The target is a TIGR04076 family protein, with this sequence: MANEILAVEAKVLSQKGSCALGHKVGDVVKFTEYGVEGQICIHALYSMLPAVFAMLFDAHFPWLDNPDVKTHACPDAHNPVVFEISRIRKA

The starting design is a nanobody (VHH), numbered sequentially along its chain: EVQLVESGGGLVQTGGSLRLSCTASGSISDLFHMGWYRQVPGTQYELVAGILDDGRTNYEDSVKGRFTISRDNAKNTLYLQMNSLKPEDTGMYYCAGAREGSDRLSWGQGTQVTVSS

Modelled complex:
């Protein structure tokens, strides 16, 4: 039985080329029902929000082996920042 | 589709070492990201160590200097060398990987690591 979902986090896994916002591998953005903590490029944010929202409310995407962790590339076709999006659960 | 199988877990004393292996049914050279995740049941999955297709690695702070991730594309195998093990390293360890452009991680079945005091 999985513990309560407290948040969803997006962590930068890779960054190729220059990012205008300056995203670095290891940077974390945290999402809760109260808002967003941290800075994130608006295009990356827009593209990931449907998944983040669903994951905050316990969605199970049928194509994922593990519904608690997925990857997400921002929509820059040439220099994408790739994020790990994961559920954070009560200890 | 890549199938991943972990091995090398077990019971070890504090201060000991283990080497985890993750063997793939297909080529791992296509995997942009591979990593070792650990979980204590019920809690979140934690990326302990990751390695990208260009060789860059990243480590969770609590394991830096003690754990080393590596990949051998010729053998389709990902490794985690775990040294100076502590009781807090106890958990189920999973190998996972993703292809570039995919939002899907493929996961292994997991291998248990238990570190006794």
């Amino acid at each position: 039985m999985a513990n309560e979902i407290l948040a969803v986090e997006a962590k930068v896994l890779s960054q190729k080329g220059s990012c205008a916002l300056g995203h670095k591998v290891g940077d974390v953005v945290k999402f809760t029902e109260y808002g967003v903590e941290g800075q994130i490029c608006i295009h990356a944010l827009y593209s990931m929000l449907p998944a983040v929202f669903a994951m905050l409310f316990d969605a199970h995407f049928p194509w994922l082996d593990n519904p608690d962790v997925k990857t997400h590339a921002c929509p820059d076709a040439h220099n994408p920042v790739v994020f790990e999006i994961s559920r954070i659960r009560k200890a | 589709e890549v199938q991943l199988v972990e091995s090398g877990g077990g019971l070890v004393q504090t201060g000991g070492s283990l080497r985890l292996s993750c063997t793939a049914s297909g080529s791992i050279s296509d995997l942009f990201h591979m990593g070792w995740y650990r979980q204590v049941p019920g809690t979140q999955y934690e990326l302990v160590a990751g390695i990208l297709d260009d060789g860059r690695t990243n480590y969770e702070d609590s394991v830096k200097g003690r754990f080393t991730i590596s990949r051998d594309n010729a053998k389709n195998t990902l490794y985690l060398q775990m040294n100076s093990l502590k009781p807090e390293d106890t958990g189920m360890y999973y190998c996972a990987g993703a292809r570039e452009g995919s939002d899907r991680l493929s996961w292994g079945q997991g291998t248990q690591v238990t570190v006794s005091s």

All structures and binding outcomes described here are computed predictions, not measurements.

What happens if the binder takes F to Y at position 32, in CDR1, together with D to A at position 103, in CDR3? The variant is predicted to be strongly deleterious. In the parent, meaning the best design so far, F32 rests against the target's V82, while D103 lies along the target's K70 and forms a salt bridge with it. Tyrosine brings a polar hydroxyl to a hydrophobic contact, and alanine gives up the charge that pairs with the lysine. Either could be costly, but the variant has no reliable modelled pose and the two effects cannot be separated. The starting design remains the parent.

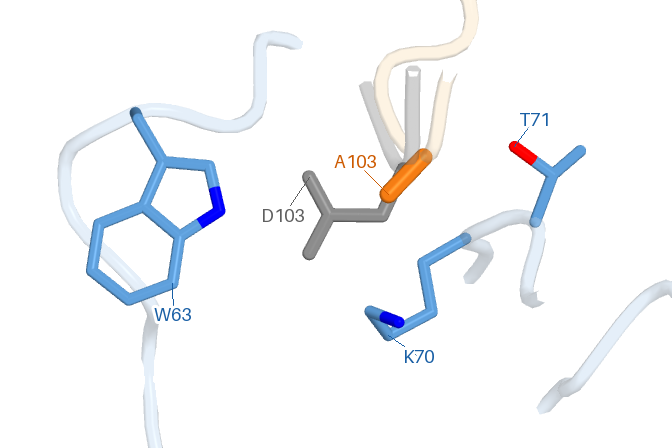
D to A at binder position 103, with the old side chain in gray, the new one in orange and the target's W63, K70 and T71 in blue. Throughout, dashed lines are the polar contacts of just the one model drawn; the text follows the consensus of the predictions, so the two can differ.

How does S to F at position 102, in CDR3, fare? This substitution is predicted to be deleterious and is not kept. The parent's S102 makes a backbone hydrogen bond to the target's T71, whereas the variant cannot be placed on the target with confidence. Phenylalanine has the same backbone groups as serine, so any harm is probably indirect: a bulky ring may disfavor the loop shape that lines up the bond.

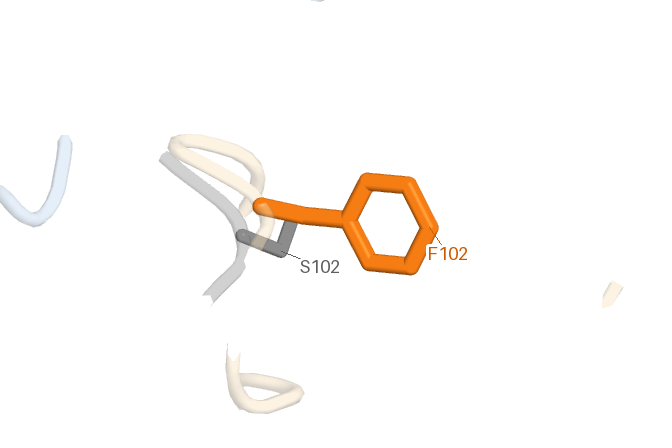
S to F at binder position 102, with no target residue near enough to be drawn.

What about R to I at position 56, in CDR2? The change is predicted to be neutral, and the parent stays. R56 only grazes the target's S14, Q15 and V25, and isoleucine makes no lasting contact at all. Meanwhile, the target's K16 changes salt bridge partners, from the binder's E100 to its D53. Position 56 appears to contribute little here, and one acid near K16 may serve about as well as the other.

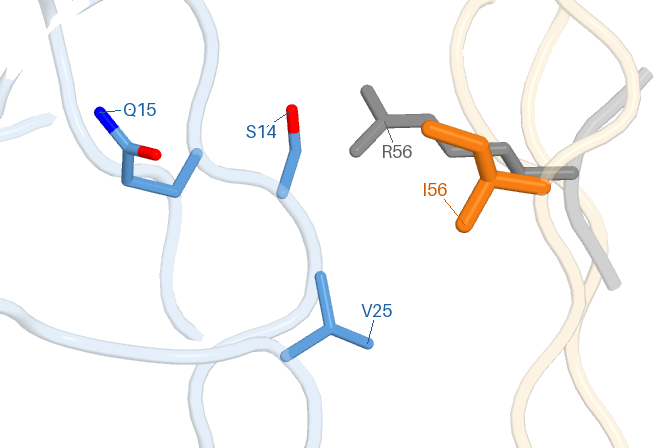
R to I at binder position 56, shown with the target's S14, Q15 and V25.

What follows from H to K at position 33, in CDR1? Lysine is predicted to be strongly deleterious, so it is discarded. H33 sits against the target's L13, and with the substitution no dependable pose emerges. Histidine offers a flat, mostly uncharged ring, while lysine is flexible and ends in a charge that prefers water. A likely explanation is that a leucine surface cannot compensate for burying that charge.

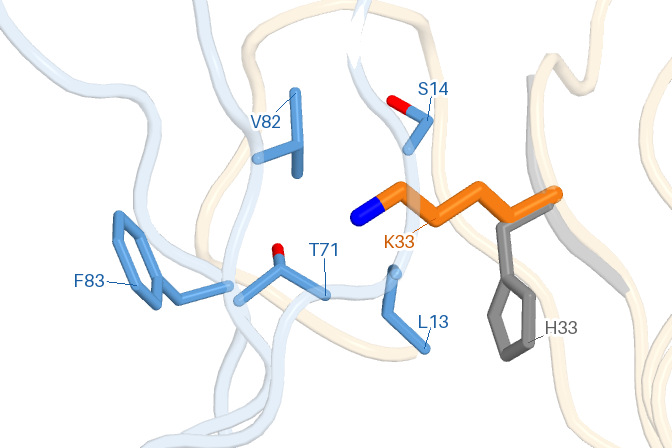
H to K at binder position 33, with the variant laid onto the parent's pose beside the target's L13, S14, T71, V82 and F83.

And L to R at position 52, in CDR2? This variant is predicted to be strongly deleterious and is set aside. The parent's L52 leans on the target's S14, a small residue in a strand, but the arginine variant finds no convincing placement. Arginine is longer than leucine and positively charged, so it may be difficult to fit against the strand while keeping its tip solvated.

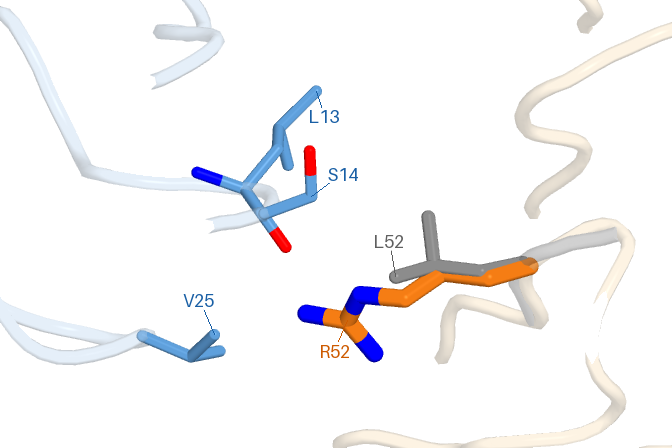
L to R at binder position 52, overlaid on the parent's pose with the target's L13, S14 and V25.

What comes of combining F to W at position 32 with E to P at position 100, in CDR3? Together they are predicted to be strongly deleterious, and neither is retained. In the parent, F32 meets the target's V82 and E100 pairs with the target's K16; the variant's pose is too uncertain to read. Tryptophan may be too large for the site, while proline removes a charge and constrains the loop. The E100 salt bridge disappeared without penalty in the I56 variant, but there D53 took over, so the cause here remains open.

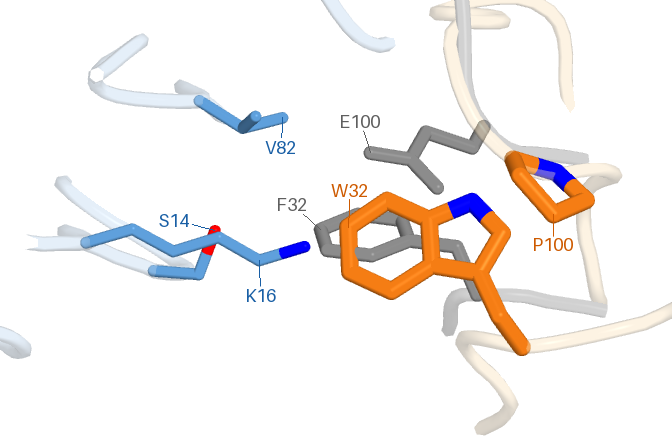
F to W at binder position 32 and E to P at position 100, superimposed on the parent's pose with the target's S14, K16 and V82.

Does S to M at position 106, in CDR3, make a difference? It is predicted to be neutral, leaving the parent unchanged. Serine and methionine alike only brush the target's D65. The longer, more hydrophobic side chain evidently finds nothing new to rest on at this edge of the interface.

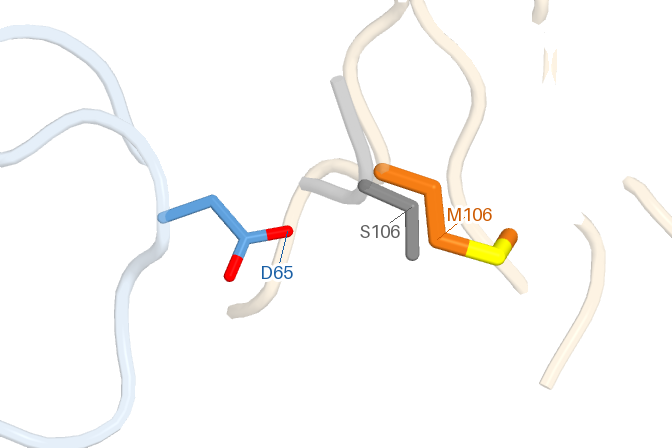
S to M at binder position 106, next to the target's D65.

What does L to M at position 105, also in CDR3, do? The substitution is predicted to be neutral and is not adopted. L105 lies against the target's V69 and T71, and methionine keeps both while also reaching K70. However, the binder's framework residue Y37 loses its contact with V69. The two side chains are similar in size and hydrophobicity, and the packing seems to be redistributed without any net gain.

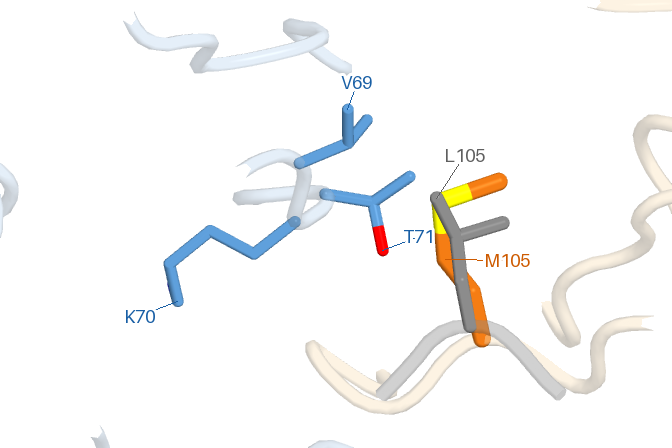
L to M at binder position 105, with the target's V69, K70 and T71.

How does the design respond to H to F at position 33? Phenylalanine is predicted to be beneficial, and this variant becomes the parent. Both rings sit against the target's L13, so the partner is unchanged and the difference presumably lies in the chemistry. Phenylalanine keeps the flat shape but lacks histidine's polar nitrogens, which should make it easier to bury against leucine. That reading also fits the poor result with lysine.

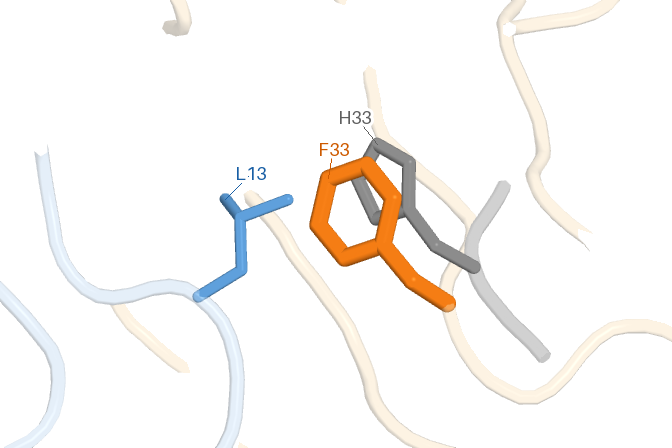
H to F at binder position 33, beside the target's L13.

With F33 in place, what is the effect of L to Y at position 52? It is predicted to be deleterious, so L52 stays. Tyrosine keeps the contact with the target's S14, extends onto L13 and hydrogen bonds to the L13 backbone. The binder's W107 also picks up packing and a backbone hydrogen bond with the target's D65. Against that, the binder's Q44 loses its hydrogen bond to the backbone of the target's R89, and the binder's N58 comes away from the target's V25. The larger ring may shift the whole nanobody, so that local gains are paid for elsewhere. As with arginine, a side chain bigger and more polar than leucine seems a poor fit.

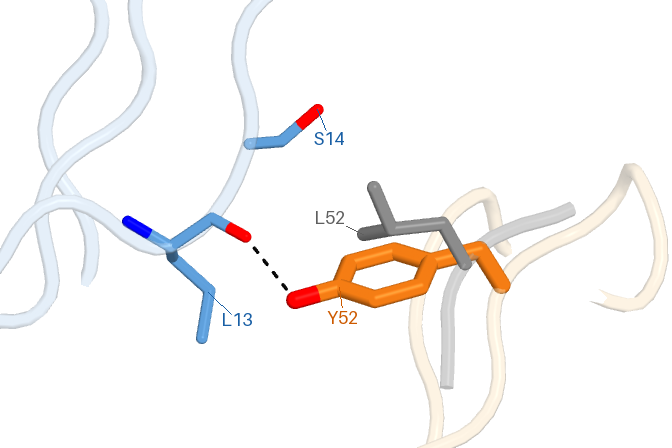
L to Y at binder position 52, with the target's L13 and S14.

What if the next substitution is F to Y at position 33? The variant is predicted to be strongly deleterious, and F33 is retained. The parent's contact with the target's L13 gives way to a complex with no trustworthy pose. Since the only addition is a hydroxyl at the tip of the ring, the site probably lacks either the room or a hydrogen bonding partner for it. Histidine, though polar, is shorter, which may explain why it is tolerated better.

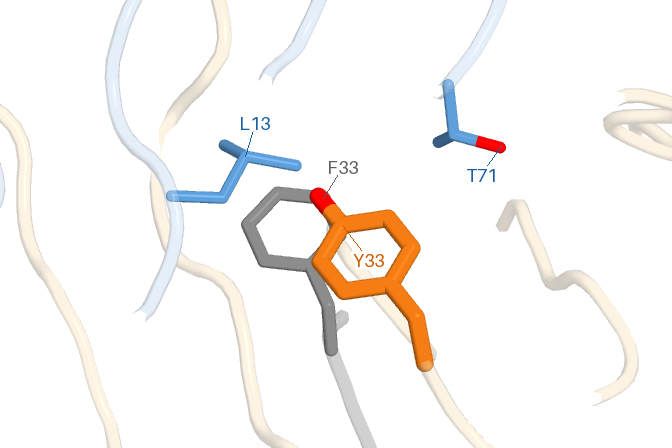
F to Y at binder position 33, shown with the target's L13 and T71.

Where does R to E at position 56, paired with A to V at position 98 in CDR3, lead? The pair is predicted to be beneficial, and both substitutions enter the parent. By this stage R56 hydrogen bonds to the backbone of the target's Q15; glutamate gives that up and only skims the target's V25. Position 98 is in marginal contact with the target's T71 both before and after. These contacts do not explain the gain. An acid might suit the neighborhood of the target's K16, or valine might steady the base of CDR3, but neither substitution can be credited alone.

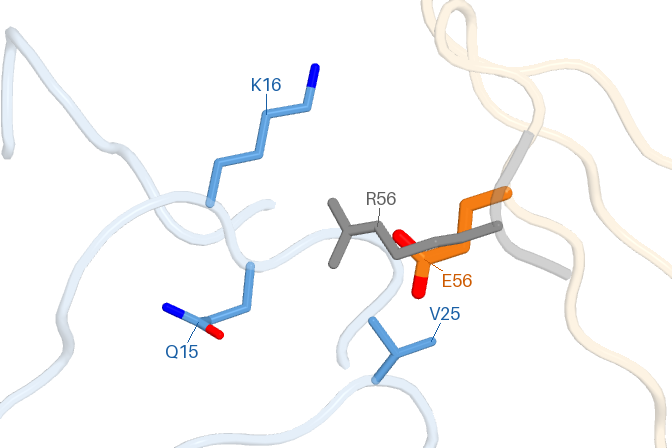
R to E at binder position 56, with the target's Q15, K16 and V25.

How about V to T at position 98 along with D to G at position 103? This combination is predicted to be strongly deleterious and is dropped. T98 actually settles more closely on the target's T71 than valine does. D103, however, is richly connected in the parent: it packs against the target's W63 and K70, hydrogen bonds to W63, forms a salt bridge with K70 and makes a backbone-to-backbone hydrogen bond with T71. Glycine keeps only glancing contact with those residues and the target's L64, and it may also loosen the loop. Losing the aspartate is the likelier cause, consistent with the earlier A103 variant, although each of these variants carries a second substitution.

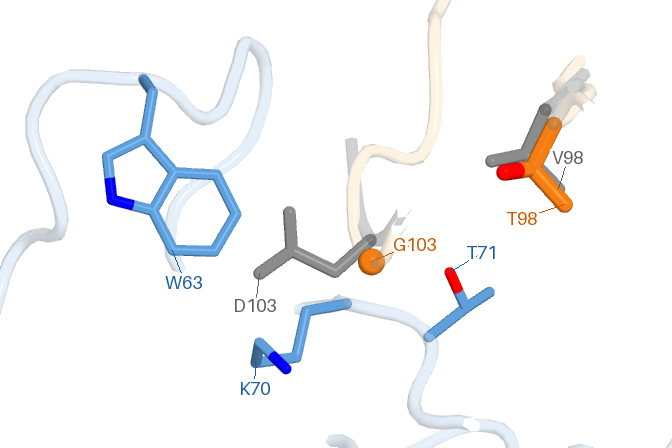
D to G at binder position 103 and V to T at position 98, with the target's W63, K70 and T71.

Does L to F at position 105 change the picture? The ring is predicted to be neutral, and leucine stays. In this parent L105 rests on the target's V69, whereas phenylalanine spreads over V69, K70 and T71, and the binder's D103 gains packing against T71. As with methionine, wider contact brings no predicted advantage. The site appears to accept hydrophobic side chains of several shapes.

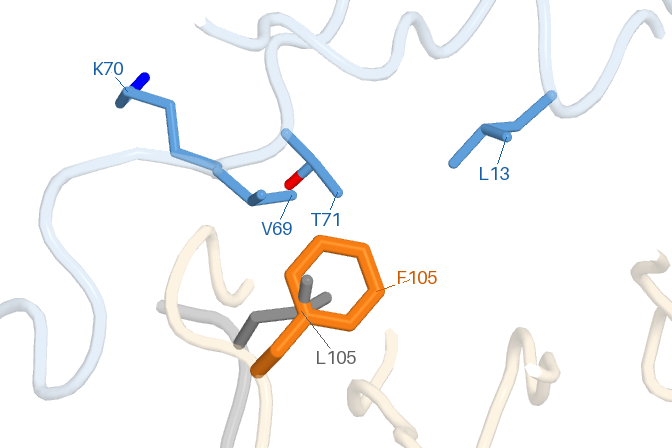
L to F at binder position 105, with the target's L13, V69, K70 and T71.

What results from R to L at position 104, in CDR3, together with L to K at position 105? The double substitution is predicted to be strongly deleterious, so the parent holds. R104 lies against the target's W63, hydrogen bonds to its backbone and forms a salt bridge with the target's D65, while L105 covers the target's V69. The variant yields no credible pose. Leucine cannot make arginine's polar side-chain interactions, and lysine brings a charge to a hydrophobic contact near the target's positive K70. Either mismatch, or both, could be responsible.

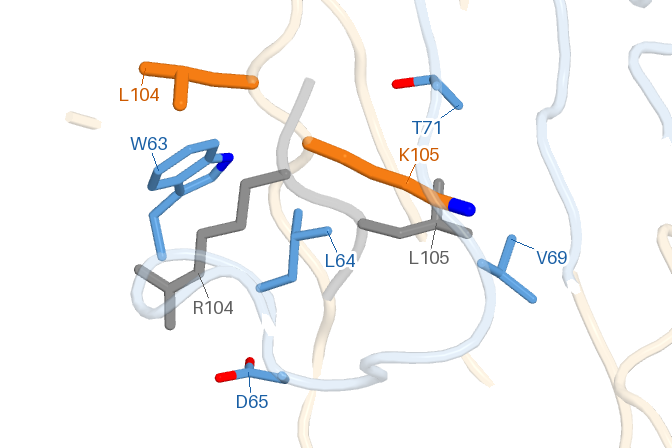
R to L at binder position 104 and L to K at position 105, with the target's W63, L64, D65, V69 and T71.

And what of E to T at position 56 combined with R to N at position 104? This variant is predicted to be beneficial and becomes the parent. E56 only skims the target's V25, and threonine has no persistent contact. N104 gives up arginine's salt bridge with the target's D65 and its packing on W63, but it hydrogen bonds to the backbones of both and rests against L64. The binder's L105 also gains contact with the target's K70. A short amide may match this loop's backbone well while having less flexibility to lose than arginine. The contacts point toward position 104, though the two substitutions are not tested separately.

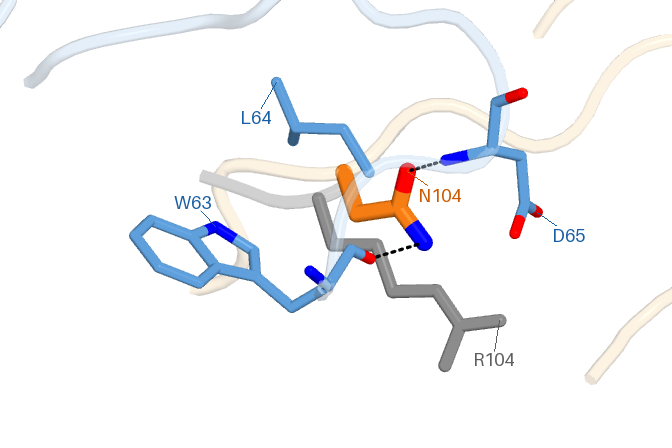
R to N at binder position 104, with the target's W63, L64 and D65.

This last variant is the best overall, with a confidently modelled interface and a large predicted improvement over the start. It carries H to F at position 33, R to T at position 56, A to V at position 98 and R to N at position 104.

Its sequence is: EVQLVESGGGLVQTGGSLRLSCTASGSISDLFFMGWYRQVPGTQYELVAGILDDGTTNYEDSVKGRFTISRDNAKNTLYLQMNSLKPEDTGMYYCAGVREGSDNLSWGQGTQVTVSS

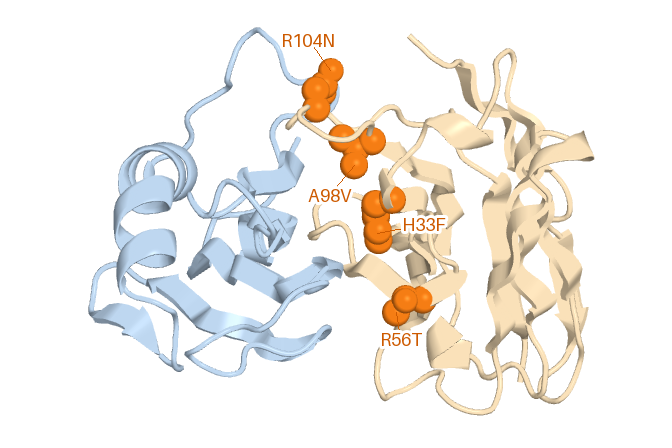
The whole final complex, with the target in pale blue, the binder in pale orange and the side chains that differ from the start as orange spheres.

So what does this target want from a binder? Along its strands, the predictions favor hydrophobic side chains of the right size: F33 against the target's L13, L52 against its S14, and F32 against its S14 and V82. Position 33 gives the clearest evidence, with phenylalanine preferred to histidine and both lysine and tyrosine strongly disfavored. Arginine and tyrosine are best avoided at position 52, while the case against larger rings at position 32 rests only on double substitutions.

In CDR3, the predictions favor a small S102 and an acidic D103, both making backbone bonds to the target's T71, with D103 also engaging its K70 and W63. Position 104 seems to need a hydrogen bonding side chain for the target's loop from W63 to D65, but not necessarily a charged one. Position 105 accepts leucine, methionine or phenylalanine over the target's V69. Bulk at 102 is disfavored, as are the variants that remove the acid at 103 or pair leucine at 104 with lysine at 105. Positions 56 and 106 look permissive.

The rest of the modelled interface comes from residues that are never varied. In CDR2, D53 pairs with the target's K16 and N58 rests on its V25. In the framework, Y37, Y45 and W107 gather around the target's V69, Y37 and L47 meet its E84, and G42, T43 and Q44 reach its N3, A91, I88 and R89. Across this broad surface, the predictions favor side chains that match their partners in size and polarity over those that simply touch more of the target.